# Antibody substitutions at a helical site on a Knr4/Smi1-like protein

A tyrosine on a helix, flanked by glutamates and a small hydrophobic patch, marked the antibody site on this Knr4/Smi1-like domain-containing protein from Bacillales.

Target sequence: MSRVTWLFTDGAIDEQVIIAVENSFGVRFPDDYRECIKKNNGGYPEPNIYDINDDEGGAVFDCLLSFTSKDANIEVVYELTSLPEGIIPFARDPFGGLICFNYCDTKDSPSVVFYDQESVNEDKVKLICESFSELIERLYSD

Starting antibody Fv: VH: QVQLVQSGAEVKKPGASVKVSCKAFGYISKVSVIHWVRQAPGQGLEWVGWINPYLGFTNYAQKFQGRVTMTRDTSISTAYMELSRLRSDDTAVYYCARLSNSLNALDIWGQGTMVTVSS VL: DIQMTQSPSSVSASVGDRVTIACRASESILSVLNWYQQRPGKAPQLLIYAASNLASGVPSRFSGSGSGTDFTLTINSLQPEDFATYYCQQAYSLHNTFGGGTKLEIK

Backbone model:
């Protein structure tokens, strides 16, 4: 398992900040993500490379979307993006893609999907893995 | 500049259903949920539930689970609450209210819809 | 569910008085507690959010305090327009709850 270092964070946040964002979306975020975002809000992971699937490798996890910054803010990104129902972004790549939780079939155990803003067909949403922690464990260096 | 306008008063018999609408005018954030809160005559506020109109997620108070359904039509900026198998103790004013994401509080309320359940 | 208990259920006071209303949660809700004012025949209006922050347009004679389980709303120098019922609300849980209300009557 790779150890991930989070760089350039916006600082630690209190649980009430997370609760306010959760209430705005009407969901509870998974515990593993909540614990990460408390400490590493808006952070950039190192290592930061993952494979979307067997055919699409070498994707970049740029940063966690921030609960507090006006730049790359989770609510602002959601407002500005035409995301499918049940899809909530939590991180971005450097090329306009979004890493998202998929709540379509669950209220409490969302899978992790990639959203390709540039796709014009049914391939806009691609499964990566089954949890936030699984994604973080998959991060590697080039 | 945001305003919530609700449908008019309803008189229903026990066992019937009622569907109350809540139309939003002005800007509403895509992440703002709509809450439904009722108030029986002379009584306090009772939370019924909420809907995220864009994502479609709902949460209902346990008391109403199985009898309430919250839906929306985002093309006309309208949320709905339907309550089935009405009883006399469902007689109340039903409010919709917007959750402000920046305040985490219900900052805009509809005018209320009186629902009367009587024989 | 998180139970919210308000006291007193009603109070009579004169213009100029200081009034304090209490709200207690059955478990810690941090500071995720809102206060609403409801005048007779009107919809509720947001008064205070996050325990202590005044909503826009609310006069400075209103104040809120508390965290955890115990919260208070205070009105300094009561005015005739403050005749209303006051409700606390926890927004800590996705499953919200309101207090039972405190009716303020002006003598």
């Amino acid at each position: 398992m790779s150890r991930v270092t989070w760089l350039f964070t916006d600082g630690a946040i209190d649980e009430q900040v997370i609760i306010a964002v959760e209430n705005s979306f009407g969901v509870r975020f998974p515990d593993d993500y909540r614990e990460c975002i408390k400490k590493n809000n808006g952070g950039y992971p190192e290592p930061n490379i993952y494979d979307i699937n067997d055919d699409e490798g070498g994707a970049v996890f740029d940063c966690l979307l921030s609960f507090t910054s006006k730049d790359a803010n989770i609510e602002v990104v959601y407002e500005l993006t035409s995301l499918p129902e049940g899809i909530i972004p939590f991180a971005r790549d450097p090329f306009g893609g979004l890493i998202c939780f998929n709540y379509c079939d669950t209220k409490d155990s969302p899978s992790v999907v990639f959203y390709d803003q540039e796709s014009v067909n049914e391939d806009k949403v691609k499964l990566i893995c089954e949890s936030f922690s699984e994604l973080i464990e998959r991060l590697y260096s080039d | 500049q945001v305003q919530l306008v609700q449908s008019g008063a309803e008189v229903k018999k026990p066992g019937a259903s009622v569907k109350v609408s809540c139309k939003a005018f002005g800007y509403i954030s895509k992440v703002s949920v709509i809450h439904w809160v009722r108030q029986a005559p002379g009584q306090g506020l009772e939370w019924v539930g909420w809907i995220n109109p864009y994502l479609g997620f709902t949460n209902y108070a346990q008391k109403f689970q199985g009898r309430v359904t919250m839906t929306r039509d985002t093309s006309i900026s309208t949320a709905y609450m339907e309550l089935s198998r009405l009883r006399s103790d469902d007689t109340a004013v039903y409010y919709c209210a917007r959750l402000s994401n920046s305040l985490n509080a219900l900052d805009i309320w509809g005018q209320g819809t009186m629902v009367t359940v009587s024989s | 569910d998180i139970q919210m208990t308000q006291s007193p259920s009603s109070v009579s006071a004169s213009v100029g008085d200081r009034v304090t209303i209490a709200c207690r949660a059955s478990e810690s809700i941090l500071s995720v507690l809102n206060w609403y004012q409801q005048r007779p025949g009107k919809a509720p209006q947001l008064l205070i959010y996050a325990a202590s922050n005044l909503a826009s347009g609310v006069p400075s004679r209103f104040s809120g305090s508390g965290s955890g389980t115990d919260f208070t709303l205070t009105i300094n120098s009561l005015q005739p327009e403050d005749f209303a019922t006051y409700y606390c609300q926890q927004a800590y849980s996705l499953h919200n709850t309101f207090g039972g209300g405190t009716k303020l009557e002006i003598k």

All structures were computed, and each change in binding reflects a model's assessment of the interface rather than a measurement. H: and L: denote the antibody's heavy and light chains, each numbered sequentially, and unprefixed residues belong to the target. Each mutant was compared with its parent, the best design up to that point.

Initially, the heavy chain covered that tyrosine, Y78, along with E79 and the segment from N23 to V27. The light chain met E15, Q16, I19, N23, V27 and R28.

## H:S32->T, H:Y54->K and L:L30->D

H:S32 grazed S24, H:Y54 lay against Y78, and L:L30 contacted E15. Predicted affinity decreased, and the parent was kept. H:K54 hydrogen-bonded to the Y78 and T81 backbones, but H:T32 had no stable partner and H:K30 lost several contacts. L:D30 only skimmed E15 and Q16, possibly because of repulsion between carboxylates.

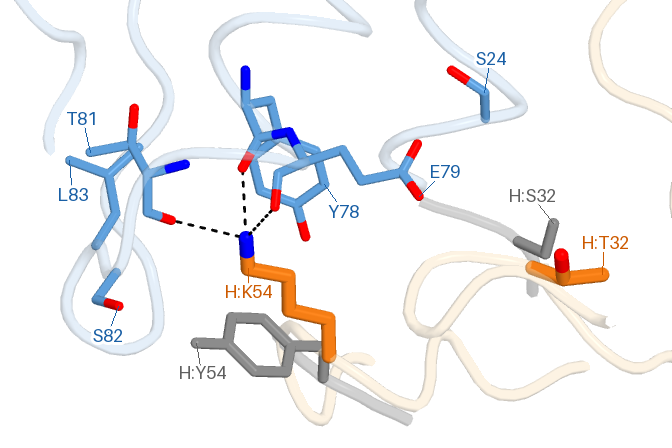
H:Y54->K and H:S32->T near S24, Y78 and T81, with old side chains gray, new ones orange and target residues blue. Each close-up shows one of several predicted models, with close polar atoms joined by dashes; the text follows the consensus of the predictions, so the two can differ.

## H:Y54->I, L:S31->T and L:Y92->M

The two tyrosines rested on Y78 and I19, respectively, while L:S31 brushed Q16. The substitutions decreased predicted affinity and were dropped. All three replacements kept their partners, but H:V31 lost S24 and F25 and H:K30 lost Y78, suggesting an indirect cost in CDR-H1.

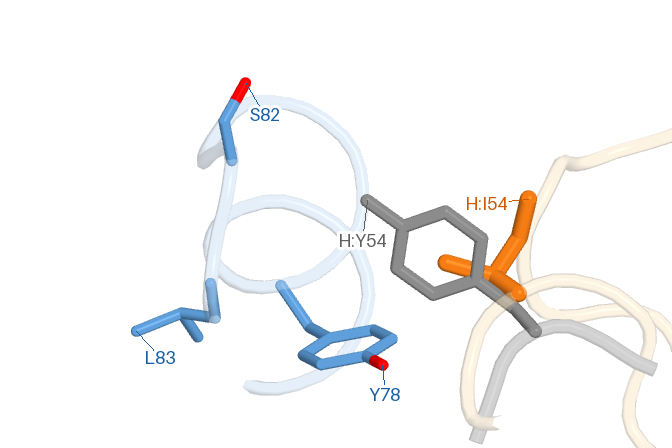
H:Y54->I beside Y78, S82 and L83.

## H:K30->Y, H:Y54->R and L:L94->W

H:K30 hydrogen-bonded to E79 and T81 and, like H:Y54, contacted Y78. L:L94 covered V27 and R28. Predicted affinity decreased sharply, leaving the parent in place. The mutant could not be positioned reliably, so crowding by the new aromatic rings was only a possibility.

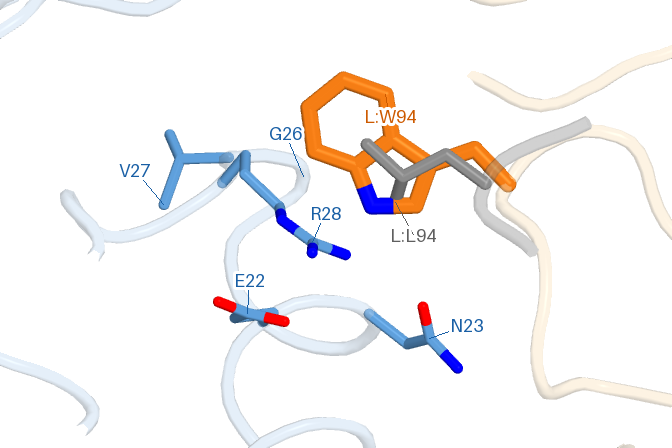
L:L94->W with G26, V27 and R28.

## H:S29->R, H:N52->D and L:S31->I

H:S29 hydrogen-bonded to E79 and H:N52 to the F25 backbone, while L:S31 lightly touched Q16. A large decrease in predicted affinity ruled this mutant out. Its placement was uncertain, although aspartate's inability to donate a side-chain hydrogen bond may have contributed.

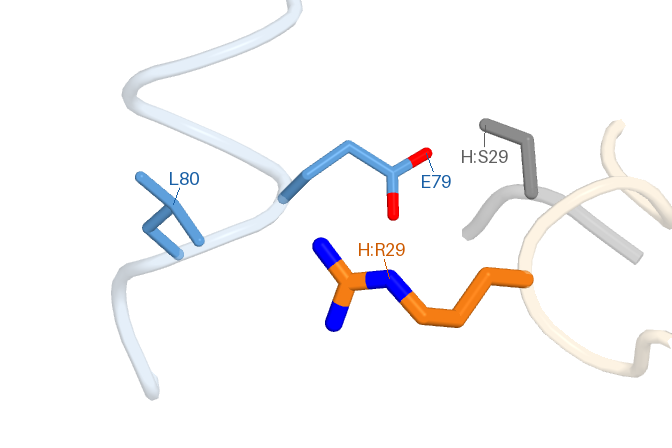
H:S29->R near E79 and L80, overlaid on the parent's pose.

## H:S29->H, H:F57->Y and H:T58->E

In the parent, H:S29 bonded to E79, the H:T58 backbone bonded to K107, and H:F57 nestled against V27, G86, I88 and Y103. Predicted affinity fell steeply, and the set was discarded. No dependable complex emerged, but an added hydroxyl may have suited that largely nonpolar patch poorly.

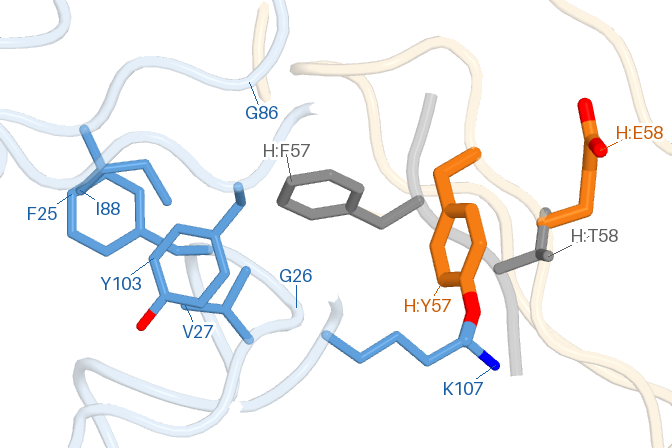
H:F57->Y and H:T58->E among V27, I88, Y103 and K107.

## H:N104->V and L:L94->T

H:N104 contacted A20 and hydrogen-bonded to N23, and L:L94 lay across V27 and R28. The pair greatly decreased predicted affinity and was not retained. The geometry was unresolved, but valine cannot make asparagine's side-chain bond and threonine offers less nonpolar surface than leucine, so either could have mattered.

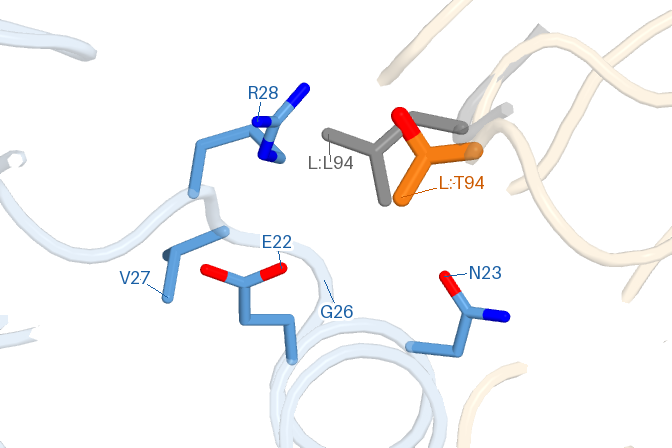
L:L94->T near V27 and R28, superimposed on the parent's pose.

## H:S29->K, L:Y92->N and L:L94->R

These positions supplied a hydrogen bond to E79 and the CDR-L3 packing against I19, V27 and R28. Predicted affinity decreased markedly, so the parent stood. Without a trustworthy pose, lost hydrophobic coverage and repulsion between L:R94 and R28 remained conjectures.

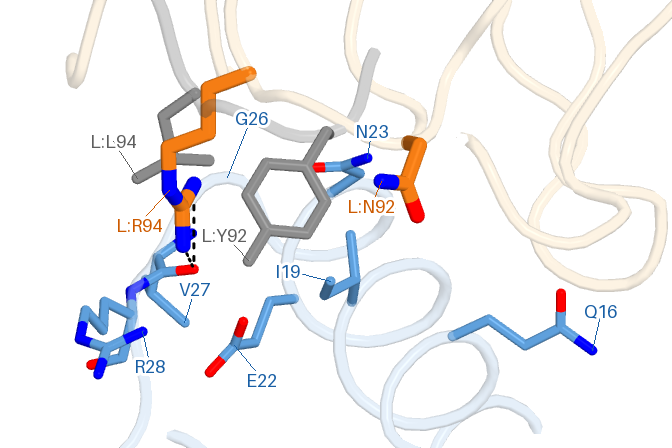
L:L94->R and L:Y92->N with I19, V27 and R28.

## H:K30->Y and H:L55->K

H:K30 engaged Y78, E79 and T81, while H:L55 sat among F25, Y78 and I88. This mutant was set aside after a large decrease in predicted affinity. Its contacts could not be assigned, though removing a positive charge near E79 and adding one at a hydrophobic patch were both plausible costs.

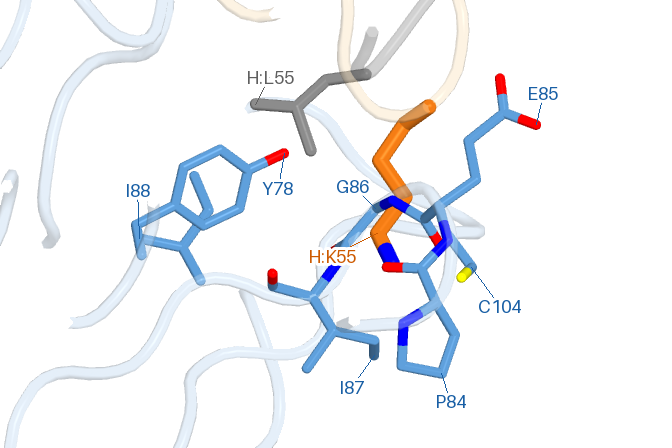
H:L55->K near Y78, E85 and I88, placed on the parent's pose.

## H:Y27->R and L:L30->I

H:Y27 hydrogen-bonded to E79, and L:L30 leaned on E15. Predicted affinity dropped substantially, and neither substitution was kept. L:I30 contacted E15 and Q16, whereas H:R27 found no lasting partner and H:K30 lost contacts with Y78, E79 and T81. Disruption of CDR-H1 seemed the likelier cause.

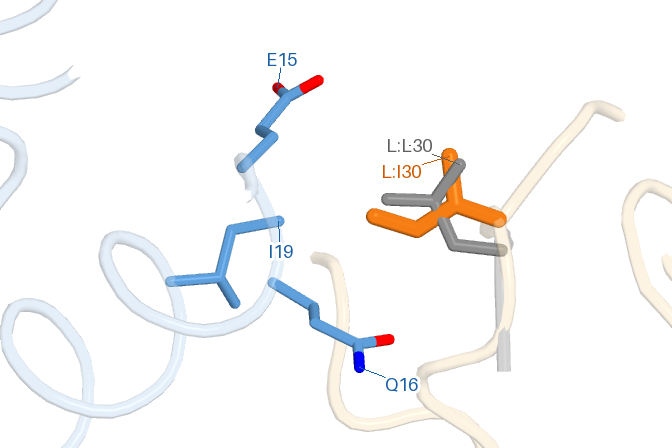
L:L30->I beside E15, Q16 and I19.

## H:N52->Q, H:Y54->K and L:A91->N

H:N52 bonded to the F25 backbone, H:Y54 rested on Y78, and the L:A91 backbone bonded to N23. Predicted affinity increased, and this mutant became the parent. H:Q52 now hydrogen-bonded to the S24 backbone and lay against F25, while the other two positions kept their contacts. Glutamine's extra reach may have helped, although its effect was not isolated.

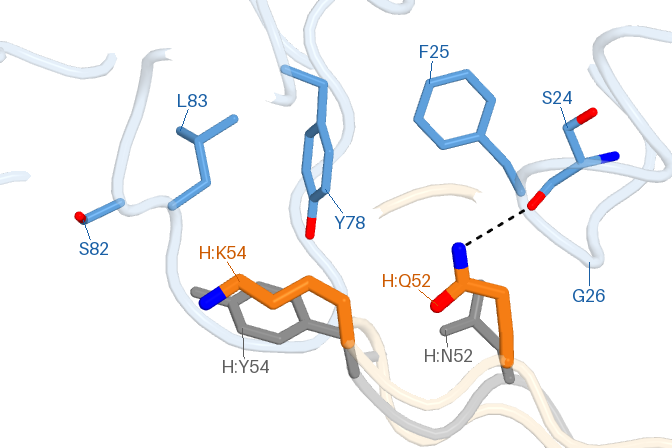
H:N52->Q and H:Y54->K with S24, F25 and Y78.

## L:L30->K and L:S31->T

In the new parent, L:L30 covered E15 and Q16, and the L:S31 backbone bonded to Q16. Replacing both decreased predicted affinity, so they were left as before. L:K30 formed a salt bridge with E15, but this apparently did not repay the packing and hydrogen bond lost at Q16.

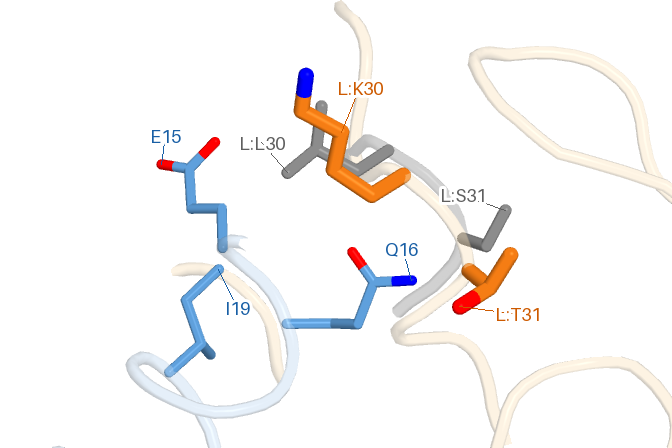
L:L30->K and L:S31->T facing E15, Q16 and I19.

## H:W50->H and H:L55->K

H:W50 lay over G26, and H:L55 contacted F25, Y78 and I88. Predicted affinity decreased, and the parent was retained. H:H50 scarcely reached G26, while H:K55 kept Y78 but traded F25 and I88 for a bond to the L83 backbone. Glycine leaves the backbone exposed to a broad ring, so shrinking the tryptophan may have been costly, though contacts also shifted elsewhere.

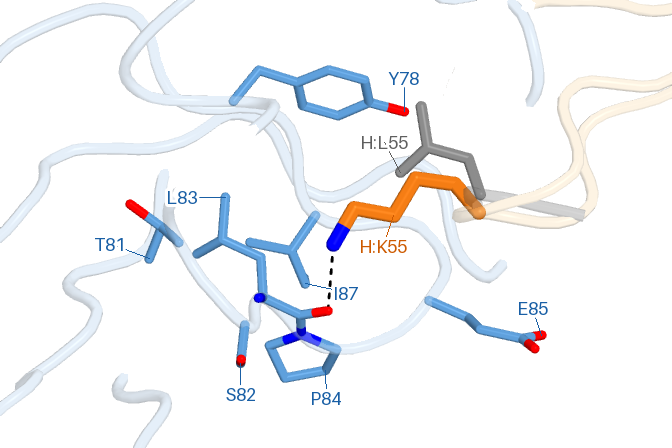
H:L55->K near Y78, L83 and E85.

## H:V31->P and H:N101->P

H:V31 touched Y78, and H:N101 hydrogen-bonded to S24. With both prolines, predicted affinity increased, and the pair was carried forward. H:P31 contacted F25, E75, Y78 and E79, whereas H:P101 made only glancing contacts. H:K54 gained a bond to the E79 backbone as H:S29 lost its bond to that residue. Broader packing or a stiffer CDR-H1 could explain the gain.

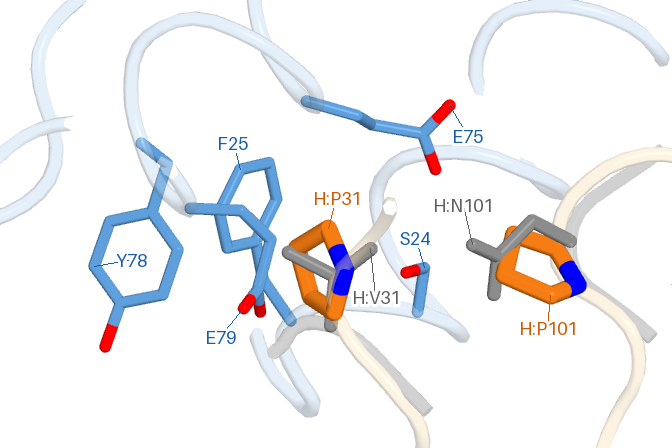
H:V31->P and H:N101->P with S24, F25, E75, Y78 and E79.

## H:K54->G, H:P101->L and H:N104->D

H:K54 lay on Y78 and held E79 through a salt bridge and a hydrogen bond. H:P101 grazed A20, S24 and E75, and H:N104 engaged A20 and N23. The result was a decrease in predicted affinity, and the mutant was dropped. H:L101 contacted S24 and H:D104 kept the N23 bond, but H:G54 nearly lost touch with the target. The missing lysine was a plausible cause, as was added negative charge near an acidic surface.

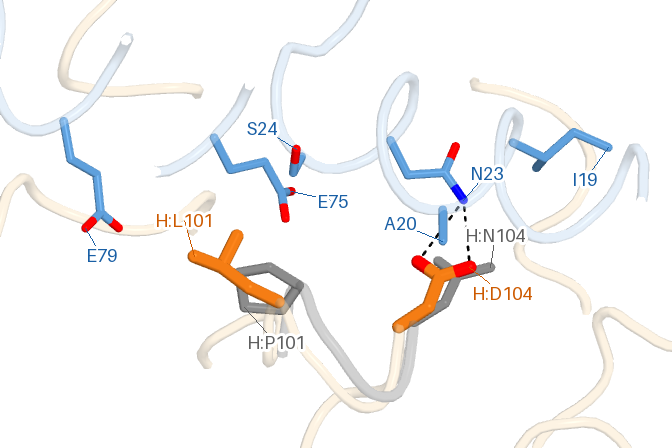
H:N104->D and H:P101->L beside A20, N23 and S24.

## H:L55->S, H:P101->N and L:S93->T

H:L55 contacted F25, Y78, G86 and I88, while H:P101 brushed A20, S24 and E75, and L:S93 brushed R28. Predicted affinity increased, making this mutant the parent. The restored H:N101 pressed against S24 and hydrogen-bonded to it, whereas H:S55 and L:T93 made only light contacts. The recovered bond may have outweighed the lost leucine packing.

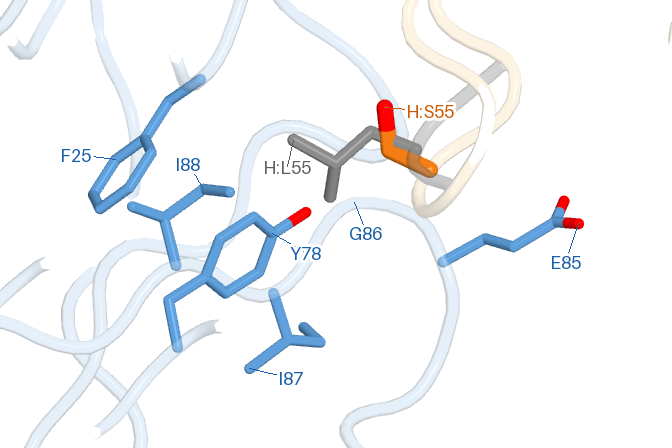
H:L55->S near F25, Y78, E85 and I88.

## H:S55->L and H:N101->P

H:S55 skimmed F25, Y78 and E85, and H:N101 bonded to S24. Reverting both while keeping L:T93 decreased predicted affinity, so the parent stayed. H:L55 regained its hydrophobic contacts, and H:P101 touched S24 without the hydrogen bond. This again suggested that the bond mattered, although the two positions were not separated.

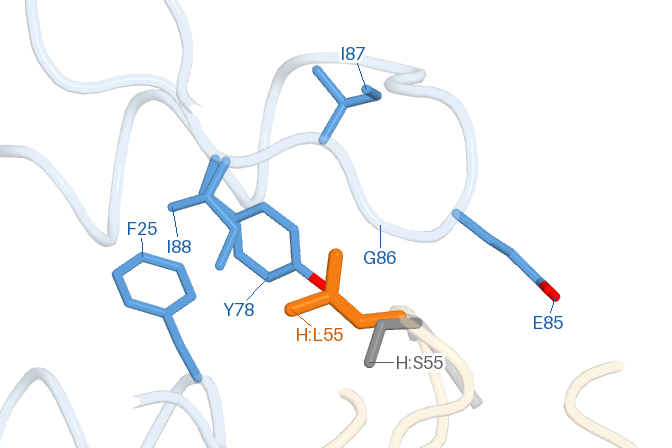
H:S55->L with F25, Y78 and I88.

## The final design and what the predictions favored

The best design carried H:V31->P, H:N52->Q, H:Y54->K, H:L55->S, L:A91->N and L:S93->T. Its interface was modelled with confidence, and its predicted affinity was far above that of the starting antibody.

Final sequence: VH: QVQLVQSGAEVKKPGASVKVSCKAFGYISKPSVIHWVRQAPGQGLEWVGWIQPKSGFTNYAQKFQGRVTMTRDTSISTAYMELSRLRSDDTAVYYCARLSNSLNALDIWGQGTMVTVSS VL: DIQMTQSPSSVSASVGDRVTIACRASESILSVLNWYQQRPGKAPQLLIYAASNLASGVPSRFSGSGSGTDFTLTINSLQPEDFATYYCQQNYTLHNTFGGGTKLEIK

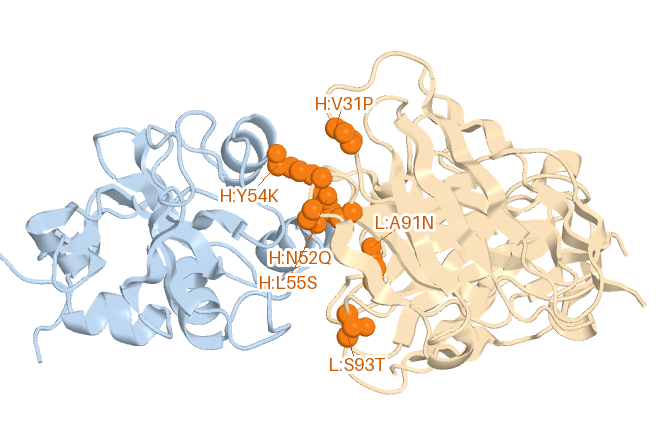
The final complex, with the target pale blue, the antibody pale orange and side chains that differ from the start as orange spheres.

At the centre of the site, the predictions favored neutral amides able to form hydrogen bonds: H:Q52 and H:N101 at S24, and H:N104 at N23, which the L:N91 backbone also engaged. Around them, aromatic and aliphatic side chains supplied the packing. H:W50 covered G26, H:F57 covered V27 and G86, and H:L99 met N23, while L:L30, L:V32, L:Y92 and L:L94 lined E15, Q16, I19 and G26 to R28. The acidic flank was met by basic residues, with H:K30 at E79, H:K54 at Y78 and T81, and framework H:R72 paired with E85. H:P31 and H:S55 arrived in favorable combinations but were not prominent final contacts.

The predictions disfavored mutants that loosened CDR-H1 around E79, put charges at L:L30 or H:L55, or replaced H:W50, H:F57, L:Y92 or L:L94. A new salt bridge or extra packing did not ensure a gain when an existing hydrogen bond was lost. Because every mutant combined substitutions, these preferences for individual positions remained inferences.